The target was a DUF1871 domain-containing protein from Devosia.

Target sequence: MTLNLRRVEQALWKDWDPIGVHAMGGPRDEYDSYAPTVLRMLLAGTTEEELVTHLHAIETEQMGLDGARPYRAARALLRLALERGDGPTRSRV

Starting nanobody, numbered sequentially rather than by an antibody scheme: QVQLQESGGGLVQAGGSLRLSCAASGSISSDAIMGWYRQAPGKQREFVAISYGGESEYAGSVKGRFTISRDNAKNTVYLQMNSLEPEDTAVYYCNVNTRRGEYWGQGTQVTVSA

Predicted starting complex, target first:
Amino acid sequence: MTLNLRRVEQALWKDWDPIGVHAMGGPRDEYDSYAPTVLRMLLAGTTEEELVTHLHAIETEQMGLDGARPYRAARALLRLALERGDGPTRSRV
Amino acid sequence: QVQLQESGGGLVQAGGSLRLSCAASGSISSDAIMGWYRQAPGKQREFVAISYGGESEYAGSVKGRFTISRDNAKNTVYLQMNSLEPEDTAVYYCNVNTRRGEYWGQGTQVTVSA
């Protein structure tokens, strides 16, 4: 299992989707601009609460939303970090 | 496809310094994240440092003692390790994270004697 930008993009689309673009069949790249920062947080061992705070700030400050804090999305993203391989003996190209 | 070659590990006395290097083969875009992780015997691999877009992040246990740097022209990331302590003893792994994949080096042993 690799943790990379594409996997984060897919998880933001599928598991975060705060404005409902995935649910309505909209563009798959809608949330791609948010992925690089989330990836860096995951690579650096972010906590659930830090990630929730980050995603929620995007929702309120950039999207104008006023909903619940996105714990389900944060947990889905953290699972990507948990699914990382054990290191170099598993990560062959 | 990316291959990573690490160097610079070894044995050093507490208080000493080492500089690790990791050269990546192939083309690495400037938005790739390059970094270092370490694994001590019997412990899980832990984050040490990453470099991205001219910025750096560090584990709390190494902040102020270690410095990550990057030479994009050479596709190389460095870890300057100062004020080394016996708890820094581990195999250190280079990591490159790109849009298409994540790549690991083979590891270089760092041993810090009291």

All structures and binding outcomes here were predicted by computer, not measured.

The first candidate changed binder isoleucine 33 to serine and threonine 98 to lysine. Ile33, in CDR1, had packed against target Leu39 and Leu43, while Thr98, in CDR3, had grazed target Asn4 and Leu5. The candidate was predicted to perform far worse than the parent sequence, meaning the best design so far. It could not be placed reliably on the target. Losing hydrophobic contact with the leucines was a plausible cause, though the lysine may have contributed.

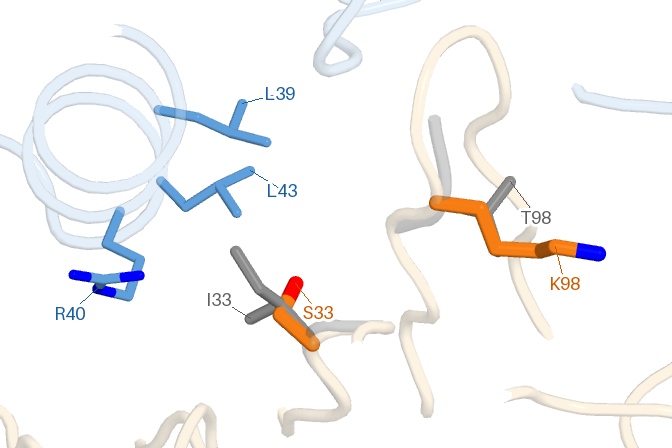
Isoleucine 33 to serine and threonine 98 to lysine, overlaid on the parent pose near target Leu39, Arg40 and Leu43, with old side chains gray, new ones orange and target residues blue. Throughout, dashed lines are the polar contacts of just the one model drawn; the description keeps to bonds found in a majority of the models.

Next came asparagine 97 to isoleucine and glycine 101 to lysine, both in CDR3. Asn97 had hydrogen-bonded to the backbone of target Leu3 and rested on Leu43, and Gly101 had brushed target Asn4. Placed in the parent sequence, the edits shifted predicted binding unfavorably. No dependable pose emerged. An isoleucine side chain cannot form hydrogen bonds, which may explain part of the loss.

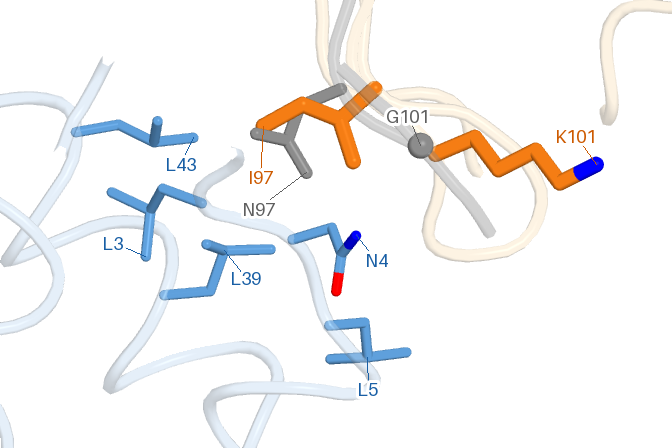
Asparagine 97 to isoleucine and glycine 101 to lysine, overlaid on the parent pose near target Leu3, Asn4 and Leu43.

The third candidate combined tyrosine 52 to tryptophan in CDR2 with arginine 100 to phenylalanine in CDR3. Tyr52 had lain against target Arg40, and Arg100 had scarcely reached target Asn4. Predicted affinity improved. Trp52 kept the contact with target Arg40, and Phe100 settled against target Arg6. Aromatic rings stack well on arginine, so either edit could have helped. Both were carried forward.

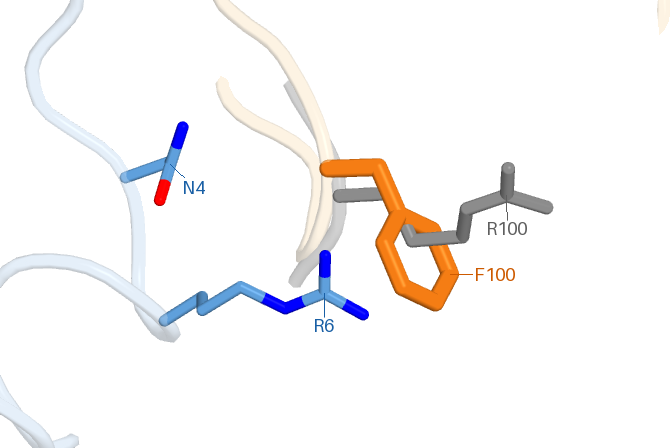
Arginine 100 to phenylalanine, with target Asn4 and Arg6.

In CDR3, asparagine 95 to leucine was paired with threonine 98 to serine. Asn95 had lightly touched target Arg84, as Thr98 had target Asn4 and Leu5. Introducing the pair lowered computed binding. Those faint contacts persisted and Leu95 also grazed target Leu43, so the contacts did not explain the decline.

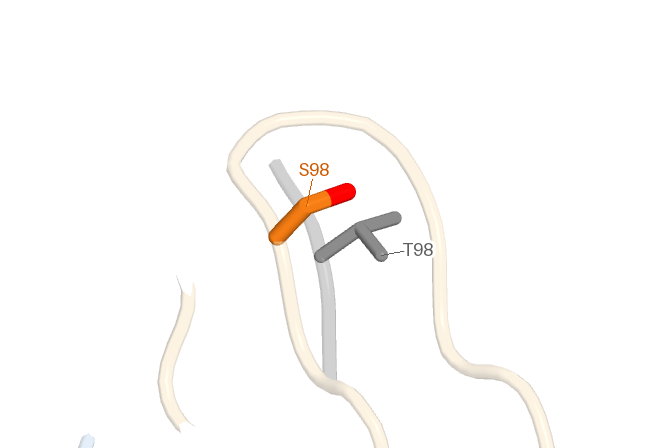
Threonine 98 to serine, with no target residue close enough to draw.

Arginine 99 to asparagine was tried alone. This CDR3 arginine had packed against target Leu5 and formed a salt bridge with Glu9. The edit was expected to strengthen the complex, and it joined the parent sequence. Asn99 only skimmed target Asn4, Leu5 and Arg6, but the nanobody moved. Binder Ile33 left target Leu39, Arg40 and Leu43 for Leu5 and Pro36, and framework Tyr37 came against target Arg40. The benefit probably lay in this new seating, which appeared to outweigh the lost salt bridge.

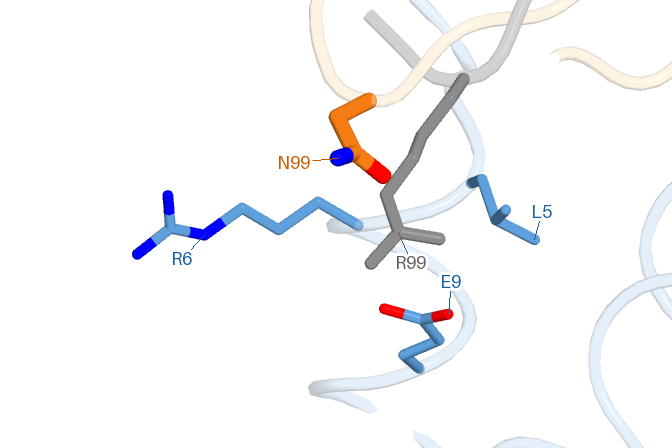
Arginine 99 to asparagine, with target Leu5, Arg6 and Glu9.

The next candidate carried tryptophan 52 to valine and glutamate 57 to glutamine, both in CDR2. Trp52 now rested on target Pro36, while Glu57 packed against and hydrogen-bonded to target Thr37 and formed a salt bridge with Arg40. Modelled binding was far worse than that of the parent sequence, and no pose could be trusted. Valine lacks a broad ring to cover proline, and glutamine lacks a charge to pair with arginine. Either loss could have mattered.

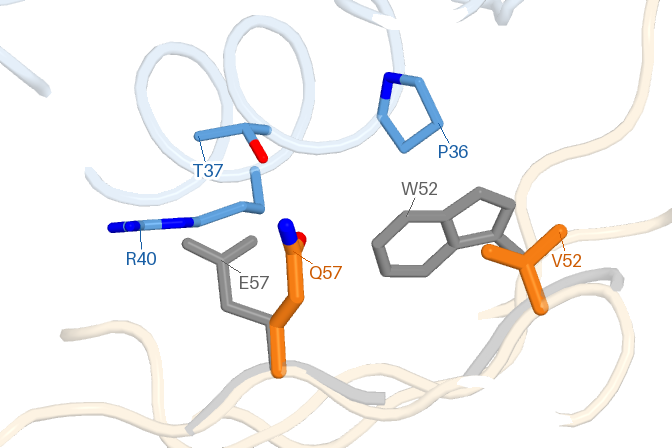
Tryptophan 52 to valine and glutamate 57 to glutamine, overlaid on the parent pose near target Pro36, Thr37 and Arg40.

Glutamate 57 to aspartate followed, with asparagine 95 to tyrosine. Glu57 had held target Thr37 and Arg40, whereas Asn95 had just reached target Leu43. This variant was predicted to perform far worse than the parent sequence. Tyr95 packed against target Leu43 and hydrogen-bonded to Arg84, but Asp57 made no lasting contact, and binder Ile33 slid back to target Leu39. Aspartate may have been too short despite its charge, or the bulky tyrosine may have forced the move.

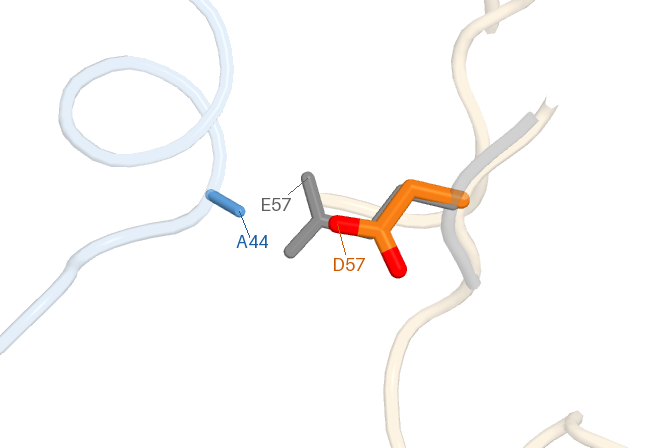
Glutamate 57 to aspartate near target Ala44, with the parent overlaid on the new pose.

Glycine 101 to lysine was then tested by itself. Gly101 had made only glancing contact with target Asn4. In the parent sequence, this edit shifted predicted binding very unfavorably, leaving no reliable pose. So slight a contact could hardly account for that. Glycine allows backbone shapes that other residues resist, and CDR3 may have needed one.

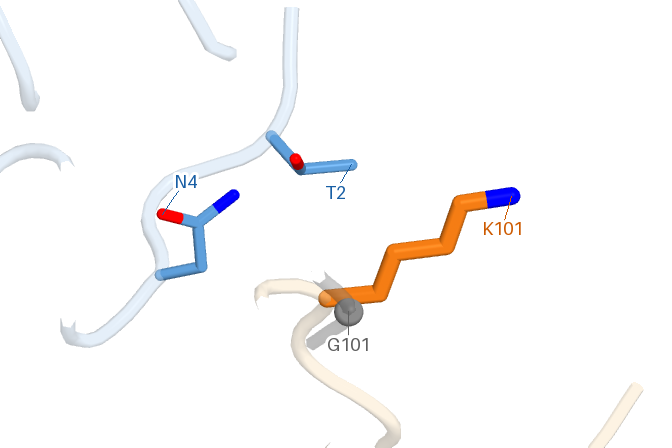
Glycine 101 to lysine, overlaid on the parent pose near target Thr2 and Asn4.

Another candidate joined glutamate 57 to histidine with asparagine 99 to threonine. Glu57 had bonded to target Thr37 and Arg40, and Asn99 had skimmed target Asn4, Leu5 and Arg6. Predicted affinity was greatly reduced. His57 lay against target Arg40 without the salt bridge or the bond to Thr37, Thr99 stayed peripheral, and the nanobody slipped toward its original seating. The lost glutamate interactions seemed the likelier cause, although neither edit was isolated.

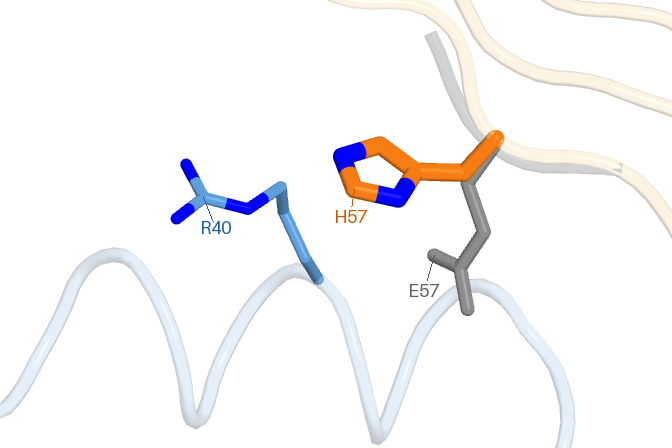
Glutamate 57 to histidine near target Arg40, with the parent overlaid on the new pose.

Isoleucine 50 to phenylalanine in CDR2 came with glutamate 102 to lysine in CDR3. Ile50 had packed against target Pro36 and Arg40. Glu102 had lain against target Leu3 and Arg84, hydrogen-bonding to the former's backbone and forming a salt bridge with the latter. Introducing these edits sharply lowered computed binding, and no convincing pose remained. Lysine probably repelled target Arg84, and phenylalanine may have crowded an already filled space.

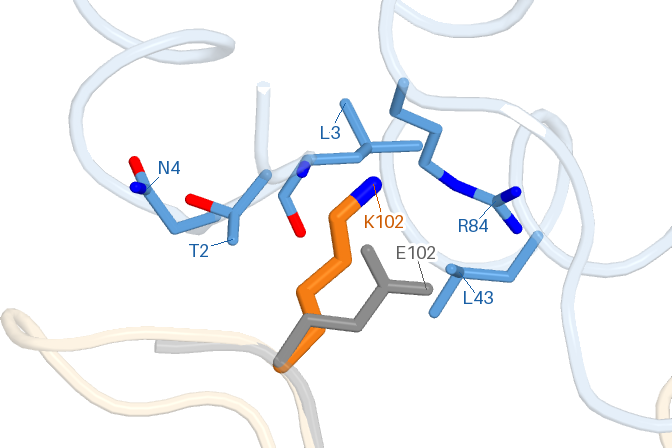
Glutamate 102 to lysine, overlaid on the parent pose near target Leu3, Leu43 and Arg84.

The next edits were phenylalanine 100 to aspartate and glutamate 102 to aspartate. Phe100 by now only brushed target Thr2, Asn4 and Arg6, while Glu102 engaged target Leu3 and Arg84. The pair was expected to strengthen the complex, and both were kept. Asp100 had no stable partner, and Asp102 retained only the salt bridge to target Arg84. Nearby, binder Thr98 lost its backbone hydrogen bond to target Leu5, but binder Asn97 gained a bond to that backbone and packed against target Asn4, to which the backbone of binder Asn99 also bonded. This rearrangement, or added negative charge near the target's arginines, may have supplied the gain.

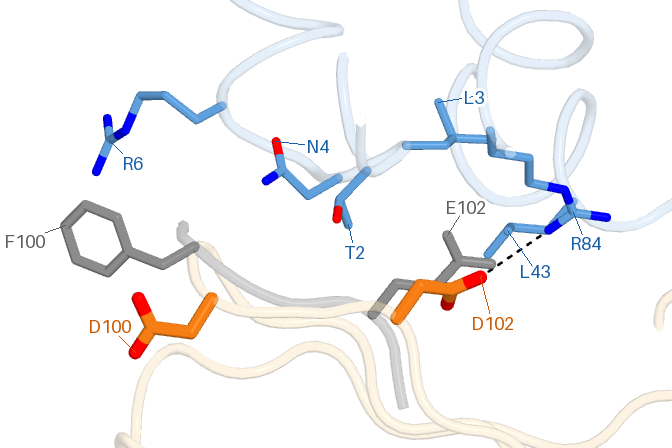
Phenylalanine 100 to aspartate and glutamate 102 to aspartate, with target Leu3, Asn4, Arg6 and Arg84.

Glycine 54 to serine in CDR2 was combined with glycine 101 to arginine. Gly54 had no persistent contact, and Gly101 had grazed target Thr2. Modelled binding was worse than that of the parent sequence. Ser54 found no partner, Arg101 brushed target Thr2 and Asn4, and binder Ile33 was displaced from target Leu5 and Pro36 toward Arg40 and Leu43. Replacing either glycine could have altered a loop's shape.

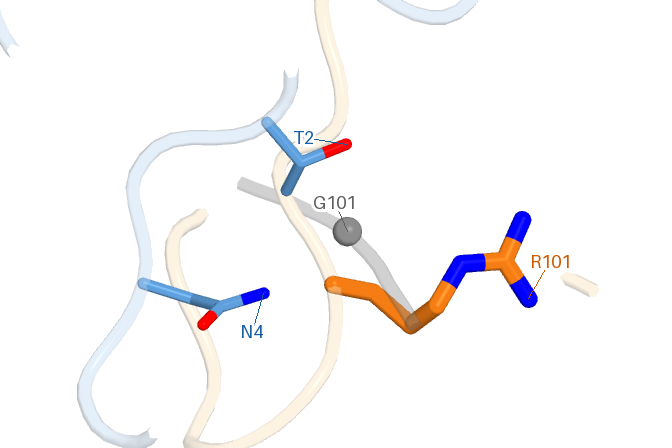
Glycine 101 to arginine, with target Thr2 and Asn4.

Isoleucine 33 to leucine was tried with glutamate 57 to arginine. Ile33 had sat on target Leu5 and Pro36, and Glu57 on target Thr37 and Arg40. The candidate was predicted to perform far worse than the parent sequence. In a shifted pose, Leu33 met target Leu39, Arg40 and Leu43, and Arg57 met target Ala44. Reversing the charge opposite target Arg40 probably hurt, though leucine's different branching may also have counted.

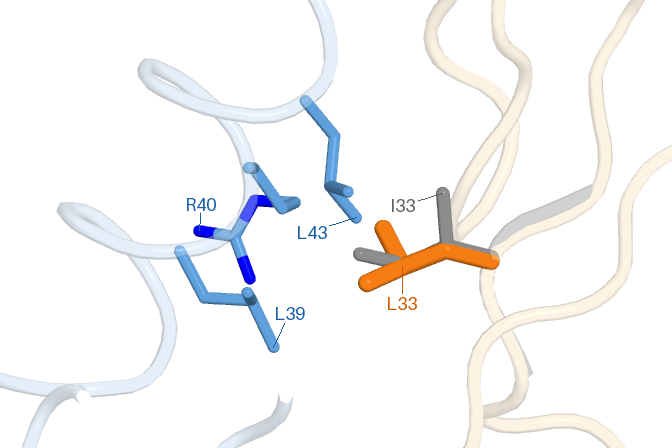
Isoleucine 33 to leucine near target Leu39, Arg40 and Leu43, with the parent overlaid on the new pose.

Tryptophan 52 to tyrosine accompanied glycine 101 to arginine in the following candidate. Trp52 had covered target Pro36, and Gly101 had just reached target Thr2. Together the edits shifted predicted binding unfavorably. Tyr52 lay on target Arg40, Arg101 grazed target Thr2 and Asn4, and binder Ile33 returned to target Leu39 and Leu43. Either the smaller ring or the missing glycine might have unsettled the pose.

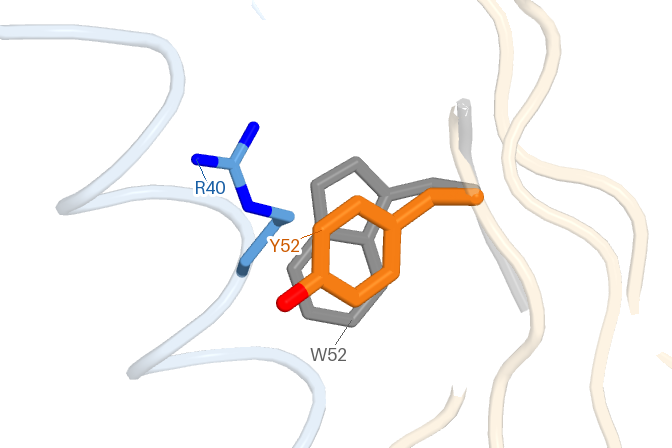
Tryptophan 52 to tyrosine near target Arg40, with the parent overlaid on the new pose.

Asparagine 99 to tyrosine was a single edit. Asn99 had hydrogen-bonded through its backbone to target Asn4. Predicted affinity was essentially unchanged, and the parent sequence was retained. Tyr99 packed against target Arg6 and bonded to it backbone to backbone, while binder Asp100 gained a backbone hydrogen bond to target Asn4 and a salt bridge with Arg6. The extra contacts brought no clear benefit, suggesting that the earlier gain at this position owed more to removing arginine than to adding asparagine.

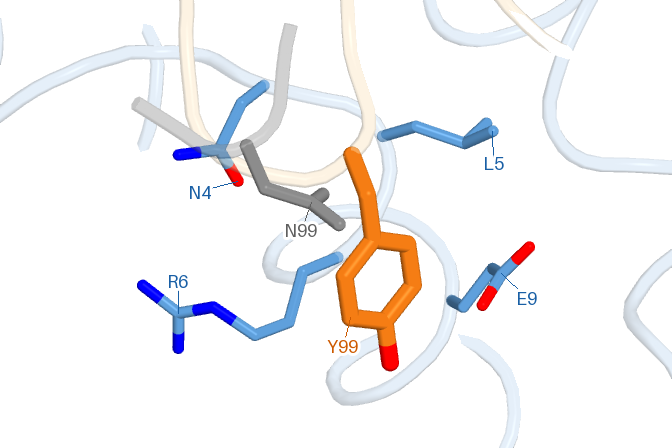
Asparagine 99 to tyrosine, with target Asn4, Leu5, Arg6 and Glu9.

Glycine 101 to arginine was then examined alone. The glycine had only brushed target Thr2. Introducing the edit lowered computed binding. Arg101 barely reached target Asn4, yet binder Ile33 again fell back to target Leu39 and Leu43, and binder Tyr37 left target Arg40. This edit was thus enough to move the pose, so its earlier companions at positions 52 and 54 could not be blamed with any confidence.

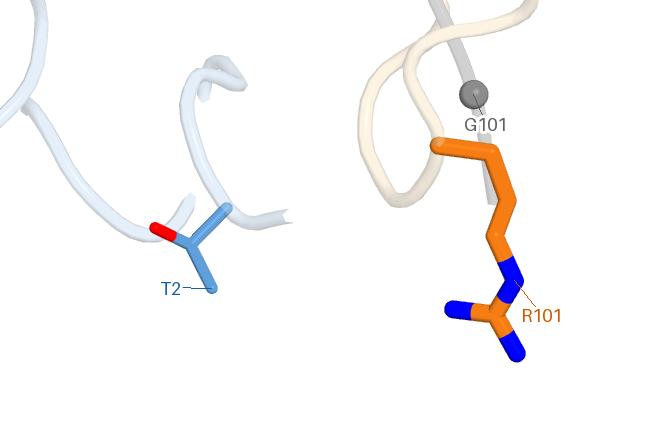
Glycine 101 to arginine, with target Thr2.

Threonine 98 to serine was paired with glycine 101 to glutamine. The old residues had lightly touched target Asn4 and Thr2, respectively. The pair was expected to weaken the complex greatly. Ser98 had no lasting contact, Gln101 grazed target Thr2 and Asn4, and the pose slid back in the same way. Since glutamine is neutral, losing glycine fitted the results at position 101 better than charge repulsion did, although the serine may have added to the cost.

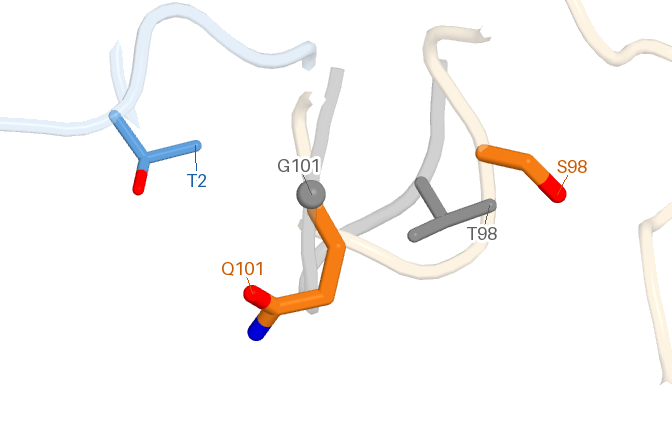
Threonine 98 to serine and glycine 101 to glutamine, with target Thr2.

Asparagine 97 to tyrosine came with threonine 98 to asparagine. Asn97 had hydrogen-bonded to the backbone of target Leu3 and Leu5 and packed against Asn4 and Leu39, while Thr98 had skimmed target Asn4. Modelled binding was far worse than that of the parent sequence, with no credible pose. Tyrosine was probably too large to reproduce asparagine's close fit against the backbone, though the neighboring edit could not be excluded.

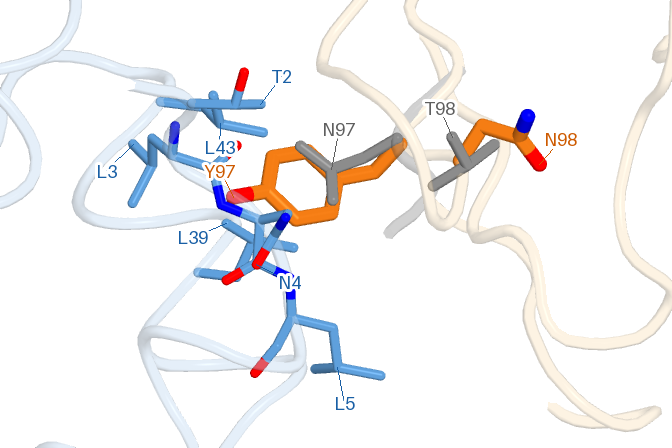
Asparagine 97 to tyrosine and threonine 98 to asparagine, overlaid on the parent pose near target Leu3, Asn4, Leu5 and Leu39.

The best design overall carried tyrosine 52 to tryptophan, arginine 99 to asparagine, arginine 100 to aspartate (by way of phenylalanine) and glutamate 102 to aspartate. It was predicted to bind far better than the starting nanobody, with moderate confidence in its modelled interface.

Final sequence: QVQLQESGGGLVQAGGSLRLSCAASGSISSDAIMGWYRQAPGKQREFVAISWGGESEYAGSVKGRFTISRDNAKNTVYLQMNSLEPEDTAVYYCNVNTNDGDYWGQGTQVTVSA

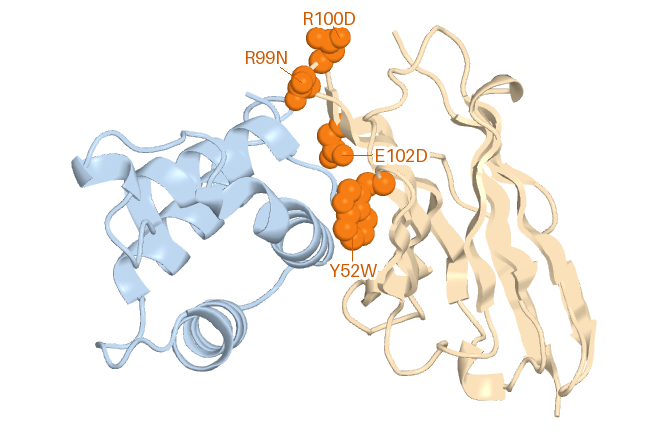
The final complex, with the target pale blue, the binder pale orange and side chains that differ from the start as orange spheres.

The predictions favored a binder that covered target Leu5, Pro36 and Arg40 with hydrophobic and aromatic side chains, supplied by Ile33, Ile50 and Trp52. Framework Tyr37, Phe47 and Trp104 extended that packing across target Arg40, Leu43 and Ala44, while framework Gln44 and Arg45 bonded to the target's backbone. They also favored glutamate at binder position 57 for target Thr37 and Arg40, an acidic residue at 102 for target Arg84, and a compact amide at 97 for the backbone of target Leu3 and Leu5. These preferences rested on modelled contacts and paired edits, and the framework was never varied.

Single edits gave firmer evidence for keeping glycine at binder position 101 and for asparagine or tyrosine over arginine at 99. On these predictions, the changes to avoid were replacing that glycine, placing positive charge opposite target Arg40 or Arg84, and drawing binder Ile33 away from target Leu5 and Pro36.